Engineer: One residue stands out at this site: a tryptophan on the surface of the target, a lyase from bacteria whose sequence here may be a single domain. The binder laid against it is a minibinder of 64 residues.
Target sequence: MIEPLTPGQGARRVWADSQGAVWVSEWNSGHVSRYQPDTGTWTSWELPGDDPSTYAVYVDDTDTVWLSDFTANALVRFDPTTETFAEFRLPHQPGDVRQILGRSREVWGAESSADHLVLIRPTG
Starting binder sequence: MIVKHYKVNLELVSEDLKKRDGVKEIDSEYLDAIIIDKGNLILKFFKDDDEIEIKLKPEYIKEV

Folding the sequences together gives this model.
Amino acid sequence: MIEPLTPGQGARRVWADSQGAVWVSEWNSGHVSRYQPDTGTWTSWELPGDDPSTYAVYVDDTDTVWLSDFTANALVRFDPTTETFAEFRLPHQPGDVRQILGRSREVWGAESSADHLVLIRPTG
Amino acid sequence: MIVKHYKVNLELVSEDLKKRDGVKEIDSEYLDAIIIDKGNLILKFFKDDDEIEIKLKPEYIKEV
Repeated sequence: MIEPLTPGQGARRVWADSQGAVWVSEWNSGHVSRYQPDTGTWTSWELPGDDPSTYAVYVDDTDTVWLSDFTANALVRFDPTTETFAEFRLPHQPGDVRQILGRSREVWGAESSADHLVLIRPTG
Repeated sequence: MIVKHYKVNLELVSEDLKKRDGVKEIDSEYLDAIIIDKGNLILKFFKDDDEIEIKLKPEYIKEV
């Protein structure tokens, strides 16, 4: 029934933010989408770079959105307030992070194809 | 911002899994996630239909 703005999006992961919005990684479209249940509204943003392929999504305790991008071989941070992306390239390719999880001030990814873990500690 | 990368020592993980559960074969392809449970970091592996979890120990990882 509820359709994202990008048809055939290829949803992979979902995560809720502190406001109850649901964030979805869209593998086929290379978008991250947000669904706001209060209004029934979808909003969508394309990840930077050429032909992004995003799999993991995690929303931290400051409502910053974290994604993986298999094409860029990176973790990607999205700030919904400023609508800006930052890219954090993985040192081994392919890293293939399928799941991002976290706790206060820690964001962890498992690099499935490389026997590696990545940890990000946002400062401030 | 601090970014750290760790190599996982699958040999040590596999040894501890063998002691705990009997013989298990662990490969890099099966590392699925690092998860948080009750303040612990947990390595999660997914092989075929099996989900295998083990609490992260410092000796399992080496910063690279």
How does the starting binder sit around that tryptophan?

Analyst: The tryptophan is the target's W108, and the binder's Y6, I34 and L41 all rest against it. The binder's first strand runs beside a target strand, with backbone hydrogen bonds from I2, K4, Y6 and V8 to the target's R121, L119, L117 and D115. Its second strand, A33 to I36, covers the target's Q99, L101, G102, R103 and L117. K7 adds a salt bridge to D115. Structures and outcomes alike are computed, not measured: each verdict on binding is a prediction that rests on how a modelled interface scores.

Engineer: Take I61->F first. I61 is in the binder's last strand, at the rim, and only grazes the target's L117. What does a larger aromatic do there?

Analyst: This mutation is predicted to be harmful, so the starting binder remains the working design. F61 finds no lasting hold on the target, and the binder's K7 no longer rests against D115. Perhaps the added bulk is poorly accommodated at this rim, though the contacts explain little.

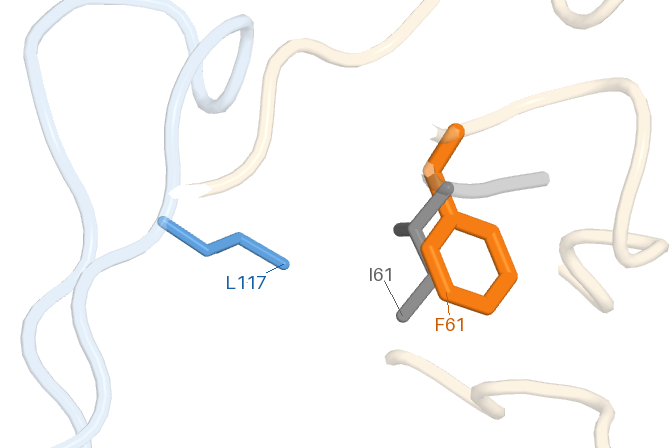
I61->F in close-up, with the old side chain in gray, the new one in orange and the target's L117 in blue. The close-ups each come from a single predicted structure, whose polar contacts are dashed; the text counts only contacts that most of the models share.

Engineer: Next, I34->M. I34 is in the second strand, against the target's W108 and L117. How does the mutant fare?

Analyst: Harmful, according to the prediction, and the working design stands. The model can't place M34 reliably, so there are no new contacts to read. Methionine is nonpolar like isoleucine, so polarity doesn't account for the loss, and the cause stays open.

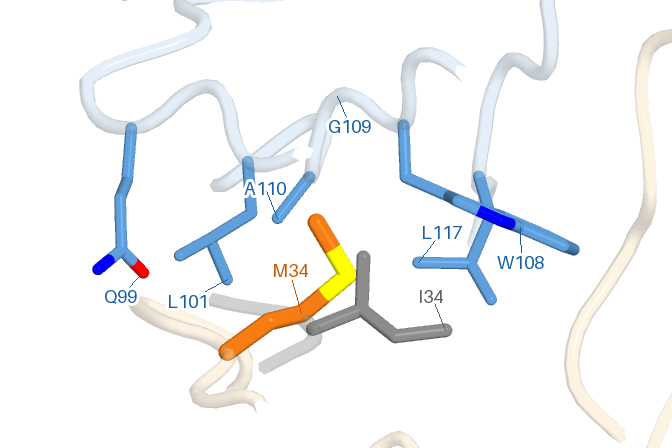
I34->M in close-up, with the target's Q99, L101, W108, G109, A110 and L117.

Engineer: And its neighbor, A33->K? A33 is a small side chain resting on the target's Q99.

Analyst: The mutant is predicted to be harmful and is set aside. K33 has no dependable position in the model. A likely reason is size: lysine is far longer than alanine, and the space beside Q99 may not suit it.

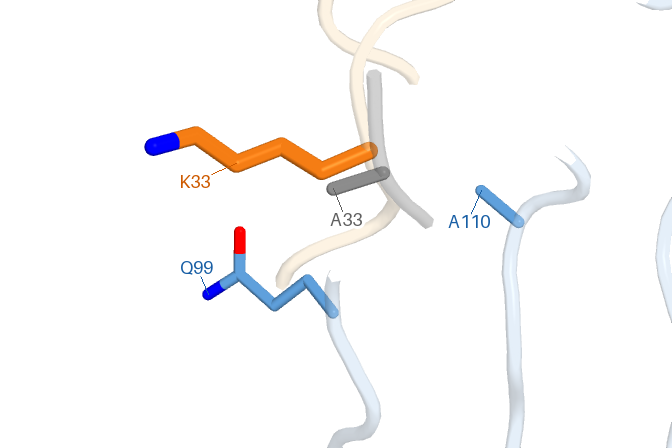
A33->K in close-up, with the target's Q99 and A110.

Engineer: Now a double mutant in the first strand, K4->I/H5->N. K4 pairs with the target's L119 through its backbone, while H5 lies against P91 and V118. What happens when both change?

Analyst: Together they are predicted to be helpful, and this mutant becomes the working design. I4 keeps the backbone pairing and now also covers L119 with its side chain. N5 rests on P91 and H116, and hydrogen-bonds to E111, H116 and the backbone of L117. The binder's M1 also reaches W66, R121 and P122, though M1 and L31 each lose a backbone hydrogen bond, to T123 and S112. A nonpolar side chain beside L119 and a polar one near E111 and H116 both make chemical sense, but nothing here separates their shares of the gain.

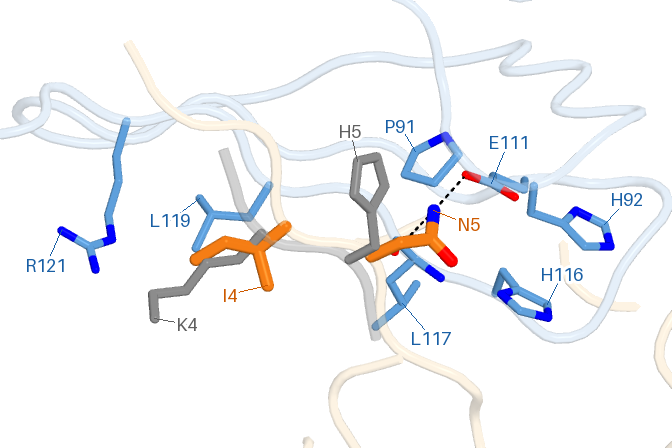
K4->I/H5->N in close-up, with the target's P91, H92, E111, H116, L117, L119 and R121.

Engineer: From that design, consider L31->D. L31 is in the loop before the second strand, against the target's A110 and D115.

Analyst: The prediction calls it severely harmful, and L31 stays. The model gives D31 no trustworthy position. The probable trouble is charge: the mutation swaps a nonpolar side chain for an acid in a spot that borders the target's own acid, D115.

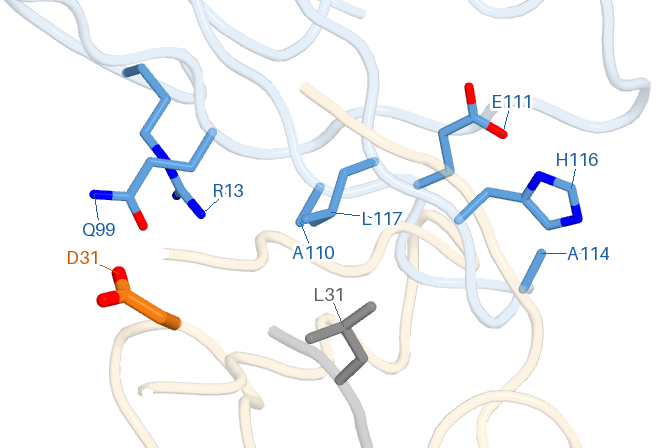
L31->D in close-up, the mutant laid onto the earlier design's pose, with the target's R13, Q99, A110, E111, A114, H116 and L117.

Engineer: What about I4->Q/K7->T? I4 pairs with and covers the target's L119. K7 lies along D115 and H116 and holds the salt bridge to D115.

Analyst: This pair is predicted to be badly harmful, so the working design keeps I4 and K7. Q4 retains the backbone pairing and gains a hydrogen bond to R121, but no longer covers L119. T7 touches only H116. Elsewhere, V3 leaves I120 and Y6 leaves L117, while I34 and I36 reach L101. Threonine carries no charge to answer D115, which may be part of the cost, but this mutant can't say how much belongs to either mutation.

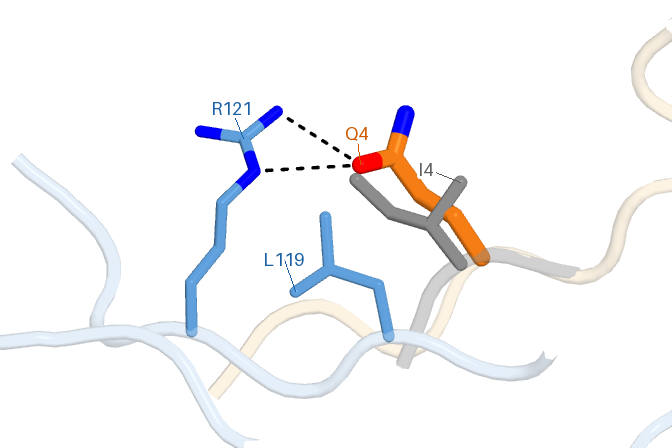
The I4->Q part of I4->Q/K7->T in close-up, with the target's L119 and R121.

Engineer: Then I2->F, near the start of the first strand. I2 pairs with the target's R121 through its backbone, and its side chain lies on R121 and T123.

Analyst: Predicted to be harmful; I2 stays. F2 keeps the backbone pairing and the touch on T123 but loses its packing against R121. M1 also comes away from R121, and N5 drops its hydrogen bond to H116. The larger aromatic ring seems to bring no contact that repays those losses.

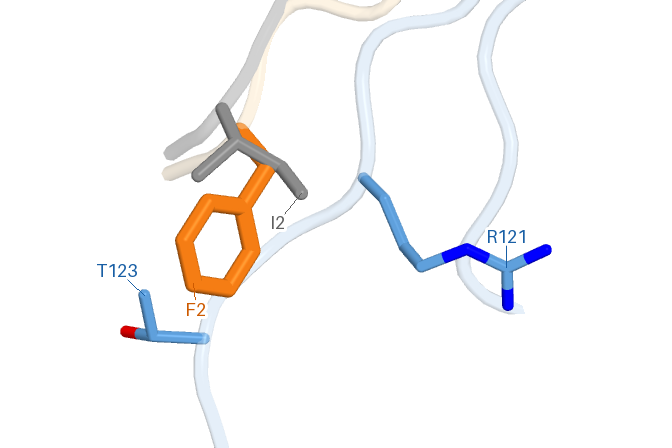
I2->F in close-up, with the target's R121 and T123.

Engineer: Back to the second strand with I34->L. In the working design, I34 lies against the target's W108, G109 and L117.

Analyst: That one is predicted to be harmless, with no real change either way, so it isn't carried forward. L34 still covers W108 and L117 but leaves G109. I36 gains L101 and L31 gains a backbone pairing with S113, while Y6 loses L117 and both K7 and V8 lose H116. Leucine is as nonpolar as isoleucine and the same size, which fits a level result.

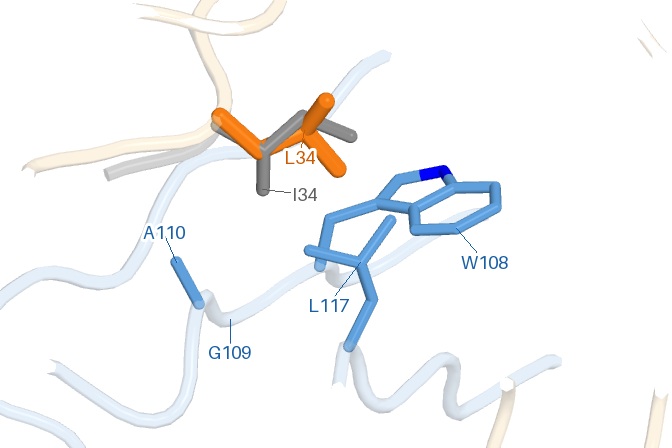
I34->L in close-up, with the target's W108, G109, A110 and L117.

Engineer: Here is another double, L10->I/I61->L. L10, in the first helix, touches the target's D115; I61 grazes L117.

Analyst: The pair is predicted to be harmful, and neither mutation is kept. I10 still touches D115 and L61 still only grazes L117. The visible differences lie elsewhere: N5 loses its hydrogen bond to H116, Y6 loses L117 and V8 loses H116, against one gain, I36 on L101. Why such mild swaps would disturb those residues isn't clear, and the two can't be told apart.

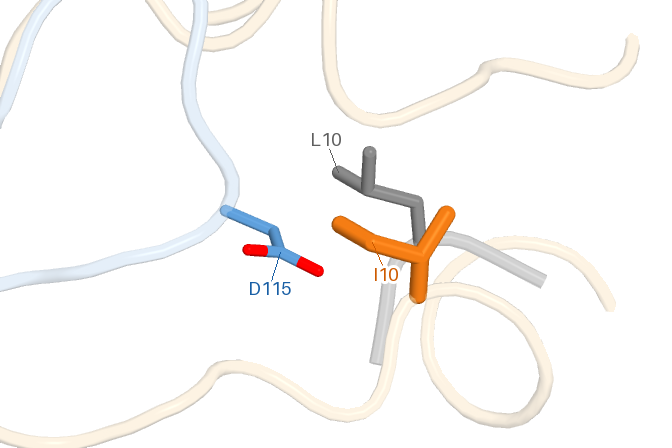
The L10->I part of L10->I/I61->L in close-up, with the target's D115.

Engineer: Suppose position 34 takes a charge instead, I34->D. The old side chain covers the target's W108, G109 and L117.

Analyst: The model sees it as harmless, about level with the working design, which stays unchanged. D34 gives up all three of those neighbors and touches L101 instead. N5 loses its hydrogen bond to the backbone of L117, while L31 regains one from its own backbone to S112 and D32 reaches Q99. Those gains may offset the lost nonpolar cover, but that is only an inference.

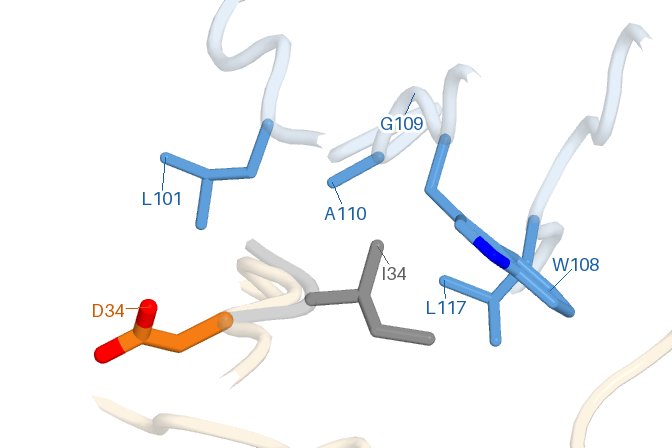
I34->D in close-up, with the target's L101, W108, G109, A110 and L117.

Engineer: Does the longer acid, I34->E, behave differently against the same W108, G109 and L117?

Analyst: Not noticeably: it too is predicted to be harmless, and I34 remains. E34 merely brushes L101. Y30 picks up R98 and S112, and D32 reaches Q99, while S28 leaves D115 and Y6 leaves L117. As with aspartate, new contacts nearby may make up for what the side chain itself gives up.

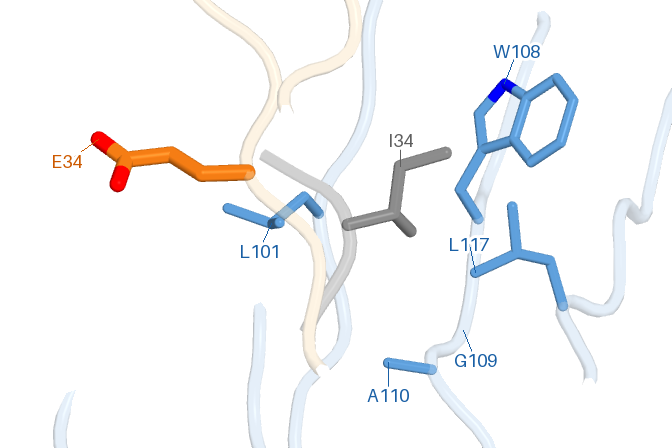
I34->E in close-up, with the target's L101, W108, G109, A110 and L117.

Engineer: K7->N changes position 7 by itself. K7 touches the target's D115 and H116 and makes the salt bridge to D115.

Analyst: It is predicted to be harmful by a wide margin, and K7 stays. N7 can't be placed with any assurance. Asparagine is polar but uncharged, so it can't replace the salt bridge, which is the likeliest reason.

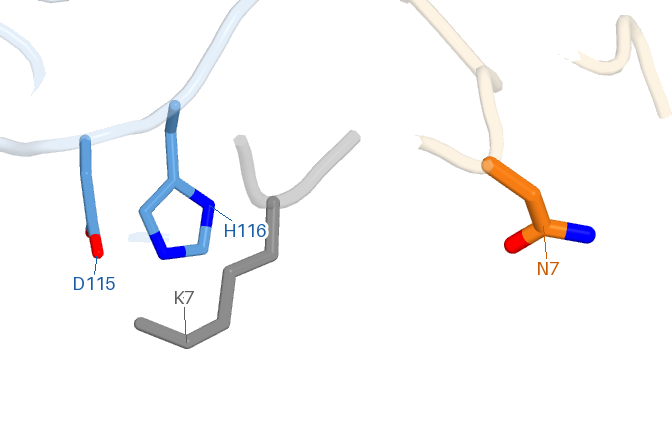
K7->N in close-up, the mutant laid onto the earlier design's pose, with the target's D115 and H116.

Engineer: In the loop before the second strand, E29->T. E29 just brushes the target's S112.

Analyst: Harmless, by the prediction, and not adopted. T29 brushes S113 instead, and K7 no longer rests on H116. A side chain with so little hold on the target probably has little to lose.

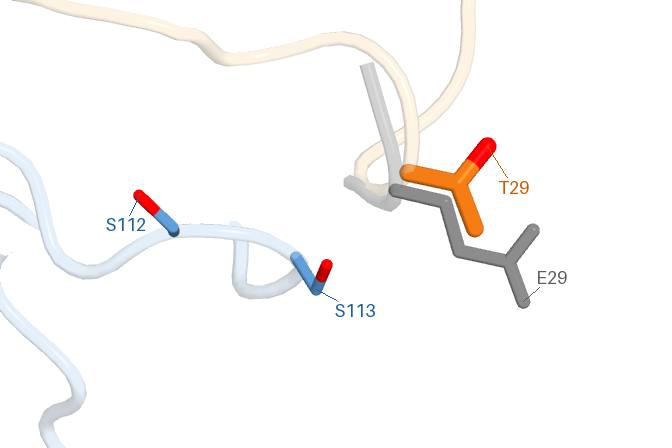
E29->T in close-up, with the target's S112 and S113.

Engineer: K7->P, then, with the same lysine against the target's D115 and H116.

Analyst: Again the prediction is heavily harmful, and the working design keeps its lysine. P7 has no reliable placement. Like asparagine, proline has no charge to offer D115, so the same inference holds.

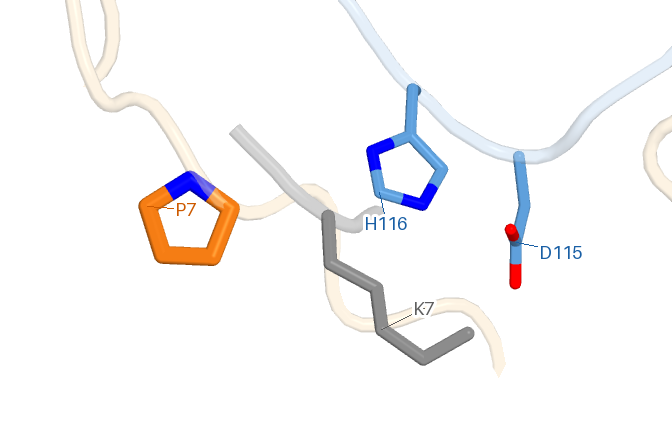
K7->P in close-up, the mutant laid onto the earlier design's pose, with the target's D115 and H116.

Engineer: And I34->V, a slightly smaller nonpolar side chain where I34 covers the target's W108, G109 and L117?

Analyst: This mutation is predicted to be helpful, and V34 joins the working design. V34 still lies on W108 and L117, though it leaves G109, and N5 loses its hydrogen bond to the backbone of L117. The contact list alone doesn't show a gain. Perhaps a compact nonpolar side chain simply fits better here.

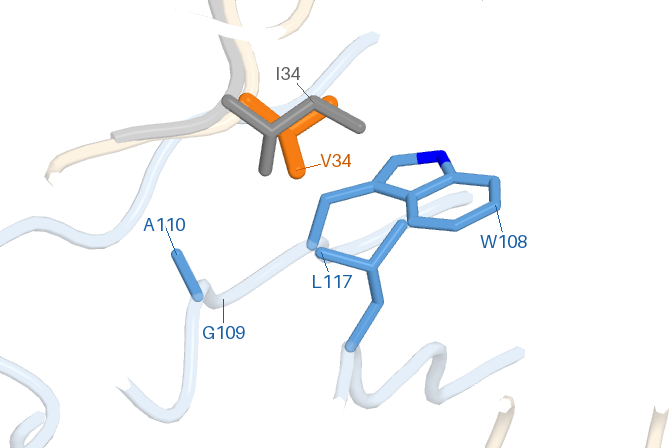
I34->V in close-up, with the target's W108, G109, A110 and L117.

Engineer: K44->I lies in the third strand, where K44 has no steady contact with the target. Does it matter?

Analyst: It does, in the model: the mutation is predicted to be harmful, and K44 stays. I44 doesn't touch the target either, and V34 even regains G109. The contacts don't explain this result.

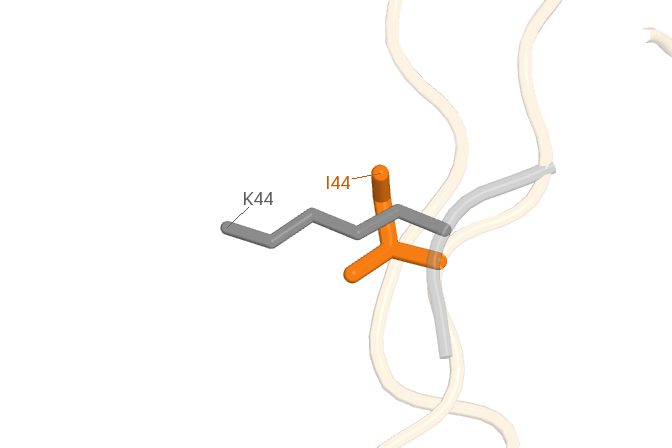
K44->I in close-up, with no target residue near enough to be drawn.

Engineer: I36->P comes next, in the second strand. I36 rests on the target's G102 and R103.

Analyst: The mutant is predicted to be helpful and becomes the working design. P36 keeps both neighbors. M1 gains R77 and a backbone hydrogen bond to T123, and E29 pairs with S112 through its backbone; in exchange, M1 leaves R121 and N5 loses E111 and H116. Proline is nonpolar too, which fits the contacts it keeps, but the source of the improvement is uncertain.

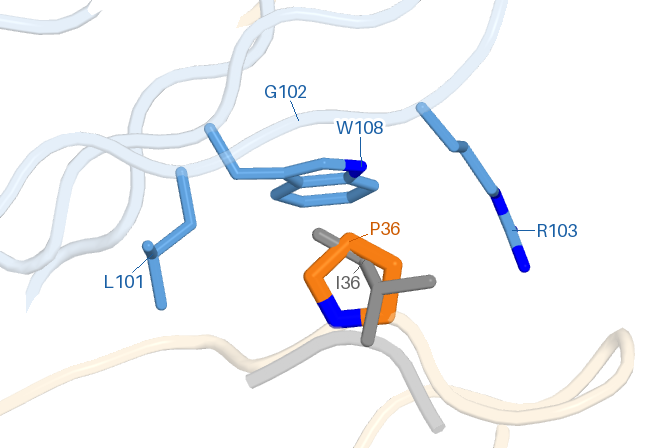
I36->P in close-up, with the target's L101, G102, R103 and W108.

Engineer: Position 2 again, with I2->E. I2 pairs with the target's R121 through its backbone and touches T123.

Analyst: Here the mutation is predicted to be helpful, and E2 is carried forward. It keeps the backbone pairing and T123, and adds both packing and a salt bridge to R121. M1 returns to R121, N5 regains its hydrogen bond to E111 and V34 touches G109. On the other side, M1 loses R77 and its hydrogen bond to T123, and K7 loses its salt bridge to D115. Opposite charges attract, so an acid facing R121 is the likely benefit.

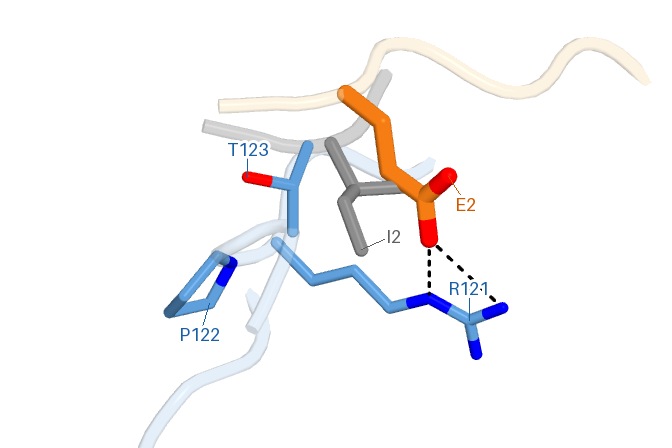
I2->E in close-up, with the target's R121, P122 and T123.

Engineer: Which design ends up on top, and what does it carry?

Analyst: The last mutant is the overall best, with I2->E, K4->I, H5->N, I34->V and I36->P. It is predicted to bind far better than the starting binder, and the model is confident about its interface.
Final binder sequence: MEVINYKVNLELVSEDLKKRDGVKEIDSEYLDAVIPDKGNLILKFFKDDDEIEIKLKPEYIKEV

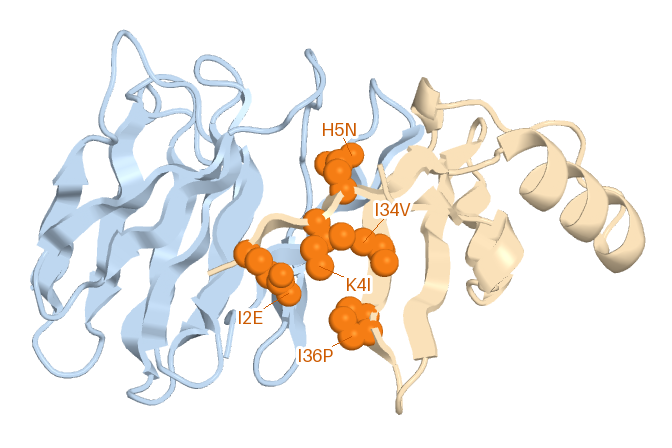
The whole final complex, with the target in pale blue, the binder in pale orange and the side chains that differ from the start as orange spheres.

Engineer: So what does this target want from a binder?

Analyst: The predictions favor a first strand paired by backbone with the target's D115 to R121, with side chains matched to each neighbor. Position 2 favors an acid facing R121 over a large aromatic. Position 4 suits a nonpolar side chain over L119, and position 5 a small polar one near P91, E111 and H116, though those two arrived together. Position 7 favors lysine: both single replacements look severely harmful. Its salt bridge to D115 is missing from the final model, however, so charge may not be the whole story.

In the loop, position 31 calls for a nonpolar side chain near A110 and D115, not an acid. In the second strand, position 33 favors a small residue by Q99, and position 36 accepts proline against G102 and R103. Position 34, by W108 and L117, does best with compact valine; leucine and even the acids are tolerated, while methionine, tried only in the starting binder, is not.

Away from the center, the predictions advise against I61->F and K44->I, and against changing L10 and I61 together, even though these residues touch the target little or not at all. A weak contact is no promise that a position is free to change.